Side-chain changes in a minibinder directed at a Naasia glutamine amidotransferase

The target was a type 1 glutamine amidotransferase from Naasia, or possibly one domain of it. Its site was largely helical, combining a stretch near the N-terminus with segments toward the C-terminus.

Target sequence: MDPAPDAPVLIVQHESTVGPGNLTGWLDAQRIPWQLADARASRYPERPWRAIVVLGSEASAYDDTLDWLRAEKAYLQPLVDSGTPVLGLCFGAQLLAVLTGGEVRRAAATIRGWTDVRSEEETLGGRWLSWHGDEILPASSAEVVARSATCVEAFRVGPHLGLQFHPEVTADIVAGWTEEDFGASGLEAEASRVERDTASCLTDATVGAAAIYERFFTRVPVES

Starting 90-residue minibinder: MKMKEIFKKQFLKALKKFAIKLYKERKKKVDKKDVNALYFLMHGLLGDVKVTYEEFYKKIEKLAEKAKIESKEEILKEIEEIAEYIEKKK

Predicted structure:
């Protein structure tokens, strides 16, 4: 089933502190309309989408006790199955993995910082921000397209792309997450490391994010 | 703070590099991909800036027309004024 190229992009947000970041600026520059849905409100428009972006969350994609997550899975599953392209970021990639037959588990260690990501796809390789405690076990039918030293960082299933890292972050977002997680006394070294790495990495990562969005939203045929 | 000043300087550096390219290529129409990249970088480094894409694009087009008749030094001054305008709109 063909996507709806003139329809808006749906952006699914779960947390006020985990927003779309630089993504909406990119969409605006391309004149691609978009709508934001609040997953916690469990209210989703019934209309065609050009694509869906699923943002991060503090929740775990395997948590069956959350009514809003159950509703989100029920809404997204038929759209994923019918081929509406989904870009999942962090938790959103973990959710995409679950919806496409993979699994998610607690990682051995929480990762908060800039990570080297290796990929044969030039747009996916580089230094990206990681901020997660769960890891993705994609279905055997998925194509793993990027890895770090510790985990799967990206996978594809049909038109869908899951990214465990955060291409969408802005300077303000990283500052906010750093203050929330490393602002307590005794964590100054961790905060300083993230700040230094952000100063050296964010400009290149922002440019790299645009390349990821270009490839995803303009749908270049995959060579075999 | 220091981080905000670092990113302001990085964005100004990107703007100045673009202004030099725009001046060198002043006989050509401005490349929309360059404008899009700058706009995207503005939001990534500076956060939620209240400058729309259309407003930003119009300022760049105006600068490109000025590049046909003004000196390189004047164009660099104009890009700095655009950077100051963006800063005031945060």

All structures were computed, as was every judgement of whether binding rose, fell or held steady; nothing was measured. Each mutant was made from, and compared with, the best design so far, called the reference.

With I6->T/Q10->A/E54->K, the binder was predicted to bind worse. In its first helix, I6 had rested against target A199, while Q10 hydrogen-bonded to that residue's backbone and to target T203. The smaller threonine kept no steady contact, and the alanine side chain could form neither bond, which probably accounted for the loss. Binder E54 had only grazed target R31. The starting design remained the reference.

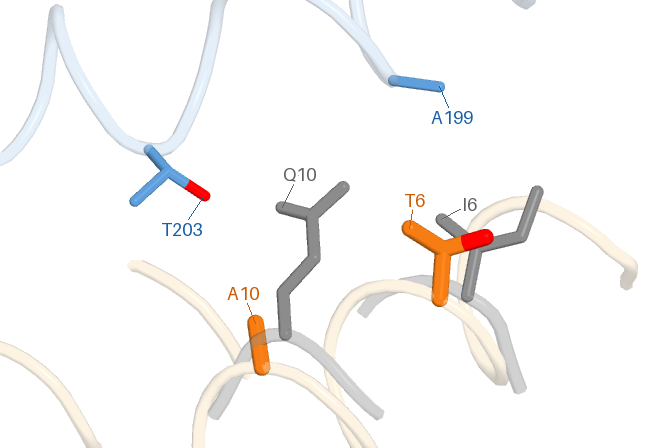
Q10->A and I6->T beside target A199 and T203, with old side chains in gray, new ones in orange and target residues in blue. The close-ups each come from a single predicted structure, whose polar contacts are dashed; the text goes by what most predictions agree on, which may be fewer bonds.

What M3->L/Y53->K did to predicted binding was weaken it. Leucine retained methionine's contact with target A199 but not with E195. In the binder's third helix, lysine lay against target D28 and A29, where tyrosine had met only A29, but brought a positive charge near target R31. Repulsion or lost packing may have been responsible, and neither mutation was kept.

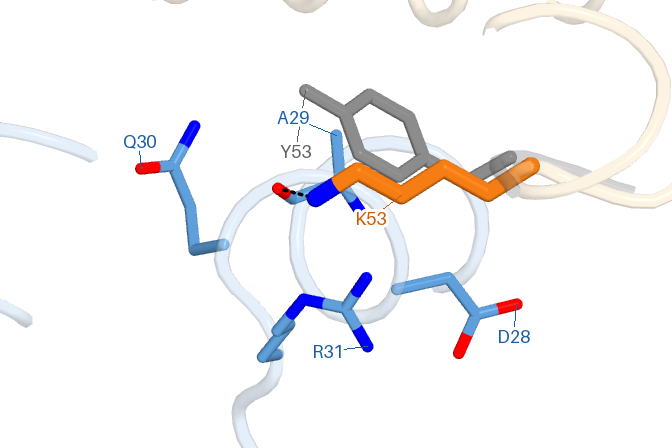
Y53->K beside target D28, A29, Q30 and R31.

The model indicated that K4->L/F7->L/L45->N strengthened the interface. Binder L4 reached target A171, whereas lysine had had no steady partner. L7 preserved the phenylalanine's contacts with target A171, A199 and L202, giving up T198. In the second helix, N45 traded packing against target L202 for a hydrogen bond to T203. Binder M3 also gained target A175, and binder D48 a backbone hydrogen bond to target D172. Nonpolar cover for the alanines and an amide for the threonine plausibly both helped, and all three mutations entered the reference.

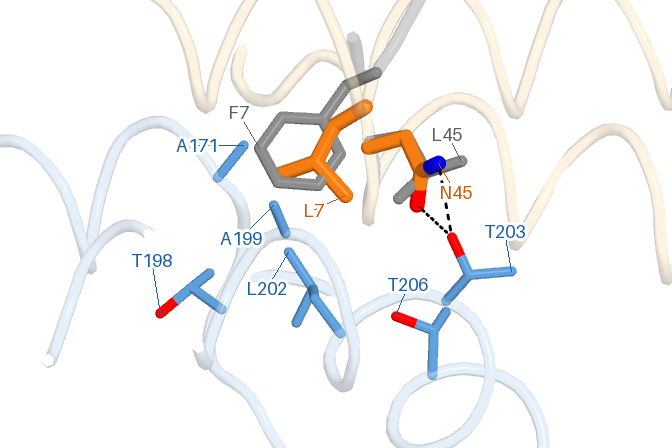
F7->L and L45->N among target A171, T198, A199, L202, T203 and T206.

Set against this new reference, K27->A/F40->V far outperformed it in predicted binding. Binder position 27, in a loop, made no steady target contact before or after. In the second helix, F40 had touched target N22, W26, T206, A209, A210 and Y213, whereas valine met only W26. The contacts alone did not explain the gain. A compact side chain may have let the helix seat more comfortably, although an indirect effect of A27 could not be excluded. Both mutations were carried forward.

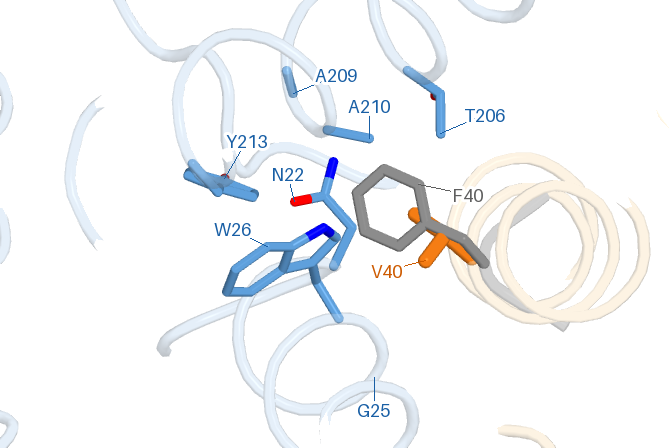
F40->V among target N22, G25, W26, T206, A209, A210 and Y213.

The sequence containing Y39->Q/Y53->R was predicted to bind much more loosely and was dropped. Binder Y39 had covered target G25, where the absence of a side chain leaves room for a flat ring; glutamine scarcely reached it. R53 added packing and a backbone hydrogen bond at target D28, but the binder's first helix lost contacts with target A171 and A175, suggesting a shift across the interface.

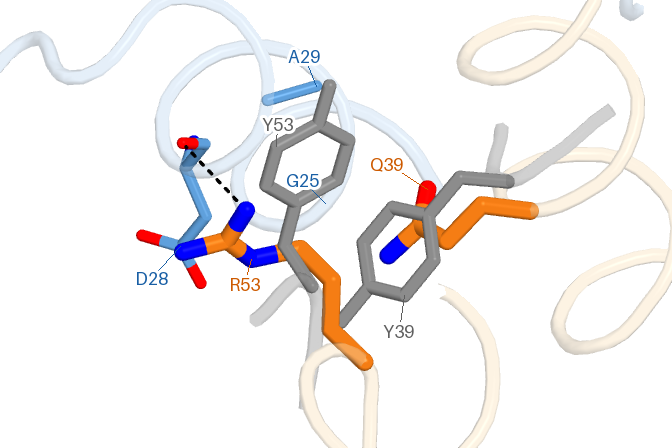
Y53->R and Y39->Q beside target G25, D28 and A29.

With N36->K/Y53->N, the binder was expected to bind less well. K36 kept the asparagine's contact with target A29 and added a hydrogen bond to Q30, while binder N53 left target A29 to bond with the backbone of D28. The new polar contacts apparently did not make up for the tyrosine's packing, and the reference stood.

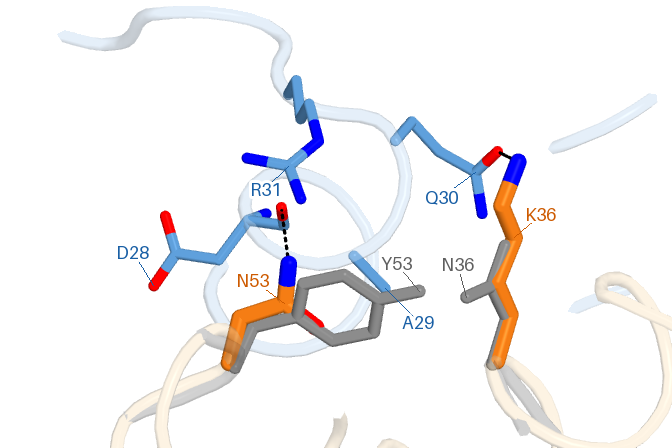
Y53->N and N36->K beside target D28, A29, Q30 and R31.

The computed effect of M1->Y/V40->Y/Y53->R was to weaken binding greatly. Binder Y1 gained packing against target A175 and E195. Y40 reached beyond target W26 to N22, T206 and A210, hydrogen-bonding to the backbones of the last two, but binder Y39 lost target G25 and binder L41 lost target T203. This was consistent with a ring at position 40 crowding its neighbours, though R53 also sat near the like charge of target R31. None was retained.

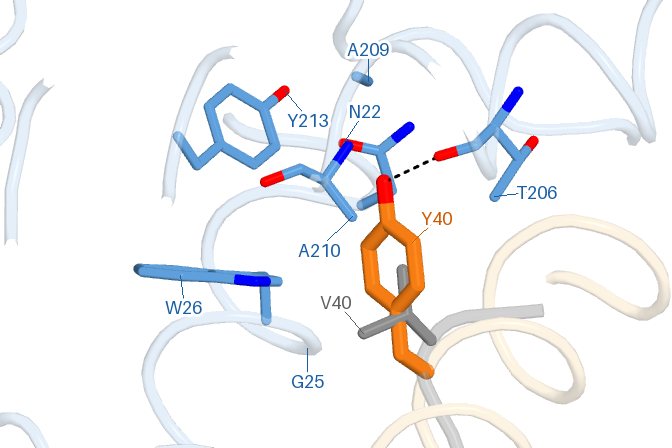
V40->Y among target N22, G25, W26, T206, A209, A210 and Y213.

According to the model, L41->V/Y53->I weakened the interface. Binder L41 had lain against target T203 and T206, which the shorter valine only brushed. I53 touched target D28 as well as A29, and binder E54 gained a salt bridge with target R31. Lost reach at position 41 or the missing ring at 53 may have outweighed these additions, and the mutant was set aside.

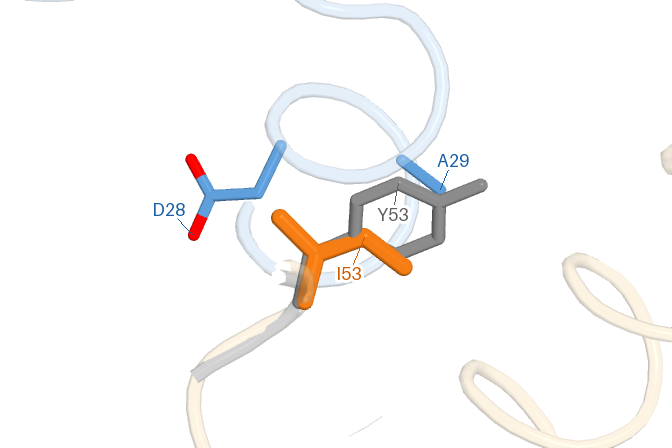
Y53->I beside target D28 and A29.

Compared with the reference, M1->W/N36->L/Y53->M fell far short in predicted binding and was discarded. Where binder M1 had skimmed target E195, tryptophan lay against A175, T178 and E195. Binder L36 and M53 both kept target A29, and L36 added Q30. These contacts offered no clear reason for the decline.

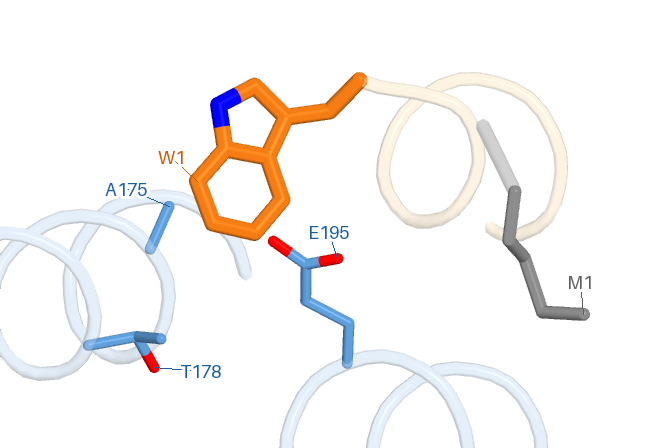
M1->W beside target A175, T178 and E195, with the old binder laid onto the new pose.

The sequence carrying L7->D/Y53->E bound far more loosely in the prediction and was not kept. It could not be placed reliably, so its contacts were unknown. In the reference arrangement, aspartate would have pushed a charge against the nonpolar target residues A171, A199 and L202, and glutamate another against A29. The cost of stripping water from carboxylates was a plausible cause.

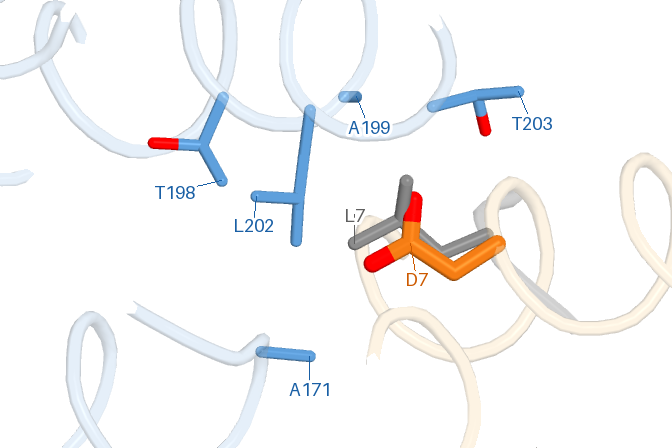
L7->D among target A171, T198, A199, L202 and T203, with the mutant laid onto the reference pose.

With L4->E/L7->I, the binder was predicted to bind much worse. Glutamate gave up leucine's contact with target A171 and sat near the similarly negative D172. Isoleucine kept all of L7's partners and added target T198. Repulsion was the more evident explanation, although isoleucine's branching near the backbone might also have mattered. Both leucines stayed.

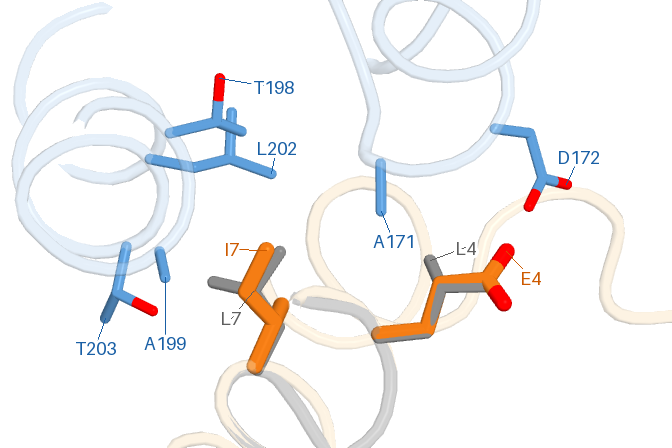
L7->I and L4->E among target A171, D172, T198, A199, L202 and T203.

What Y39->M/L41->N did to modelled binding was weaken it sharply, leaving no trustworthy placement of the binder. The mutations removed the ring over target G25 and the leucine against target T203 and T206. Losing both supports may have unseated the binder's second helix. The reference was unchanged.

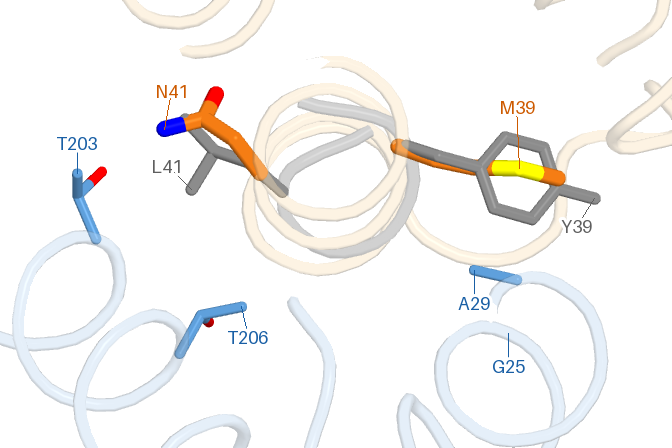
Y39->M and L41->N near target G25, A29, T203 and T206, with the mutant laid onto the reference pose.

The model indicated that D48->N/A83->V strengthened the interface. In a binder loop, N48 kept the backbone hydrogen bond to target D172 and now also packed against it, perhaps because a neutral amide could approach that carboxylate more easily than aspartate could. Binder H43 gained contact with target N22. Position 83, in the binder's fourth helix, had no steady target contact in either form, but might have acted through the fold. Both mutations joined the reference.

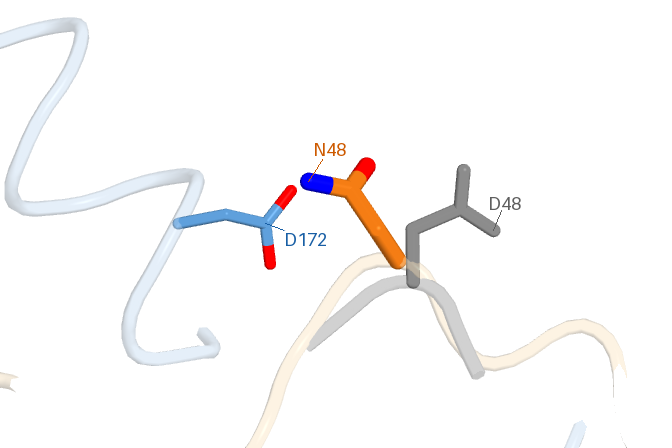
D48->N beside target D172.

Against that reference, Q10->E/F18->Y/N36->P underperformed in predicted binding and was not adopted. E10 still bonded to target T203 but, lacking glutamine's amide donor, lost the backbone of A199. Binder position 18 stayed off the interface. P36 still met target A29, though proline can strain a helix. Binder L7 and N48 also lost their packing against target A171 and D172, respectively, suggesting a looser fit.

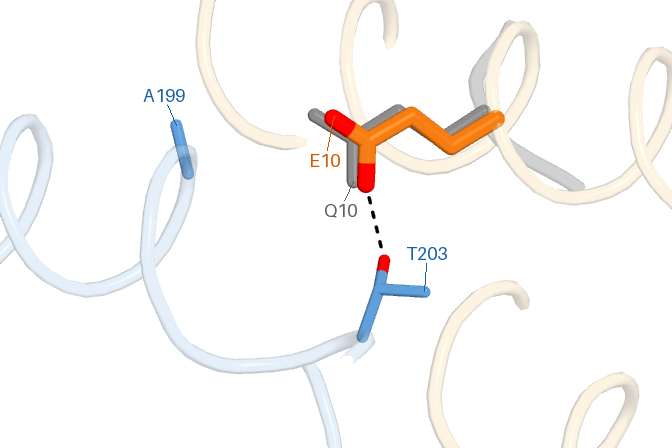
Q10->E beside target A199 and T203.

The sequence containing L7->G/N36->W/Y39->K was computed to bind much more loosely, with no reliable bound arrangement, and was rejected. Glycine removed the side chain facing target A171, A199 and L202, tryptophan added bulk where asparagine had met target A29, and lysine replaced the ring over target G25. Any of these could have contributed.

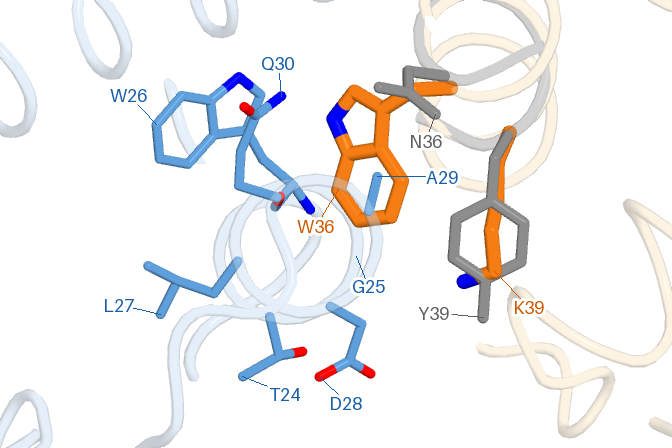
N36->W and Y39->K beside target T24 through Q30, with the mutant laid onto the reference pose.

The best design overall thus carried K4->L/F7->L/K27->A/F40->V/L45->N/D48->N/A83->V. It had a confidently modelled interface and was predicted to bind far better than the starting design.

Final sequence: MKMLEILKKQFLKALKKFAIKLYKERAKKVDKKDVNALYVLMHGNLGNVKVTYEEFYKKIEKLAEKAKIESKEEILKEIEEIVEYIEKKK

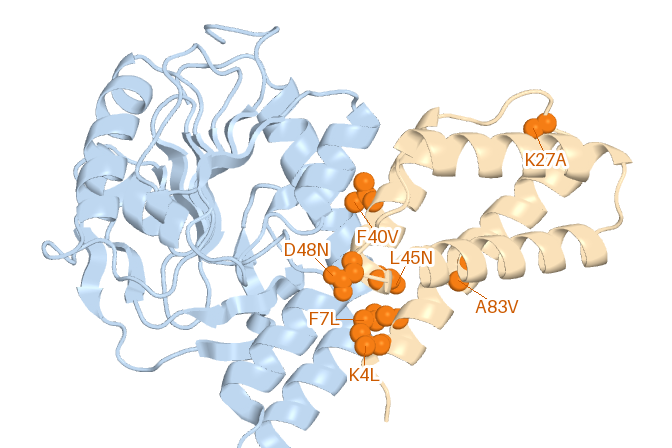
The final complex, with the target in pale blue, the binder in pale orange and side chains that differ from the start as orange spheres.

Taken together, the predictions favored nonpolar side chains on the binder's first helix (M3, L4, I6 and L7) over target A171, A175, A199 and L202. They favored neutral amides alongside, with Q10 bonding to target A199 and T203, N45 to target T203, and N48 lying against target D172, while binder G44 paired its backbone with that of target A171. On the second helix, the preferred pattern was a ring at 39 over target G25, a compact valine at 40 against target W26, and leucine at 41 against target T203 and T206. Tyrosine at binder position 53, on target A29, was never replaced without a predicted loss.

Because no mutation was tested alone, these preferences remained inferences. With that caution, the predictions argued against acidic residues near target D172, basic ones near target R31, charge or glycine at binder position 7, and an aromatic ring at binder position 40. Additional contacts were not in themselves a sign of stronger predicted binding.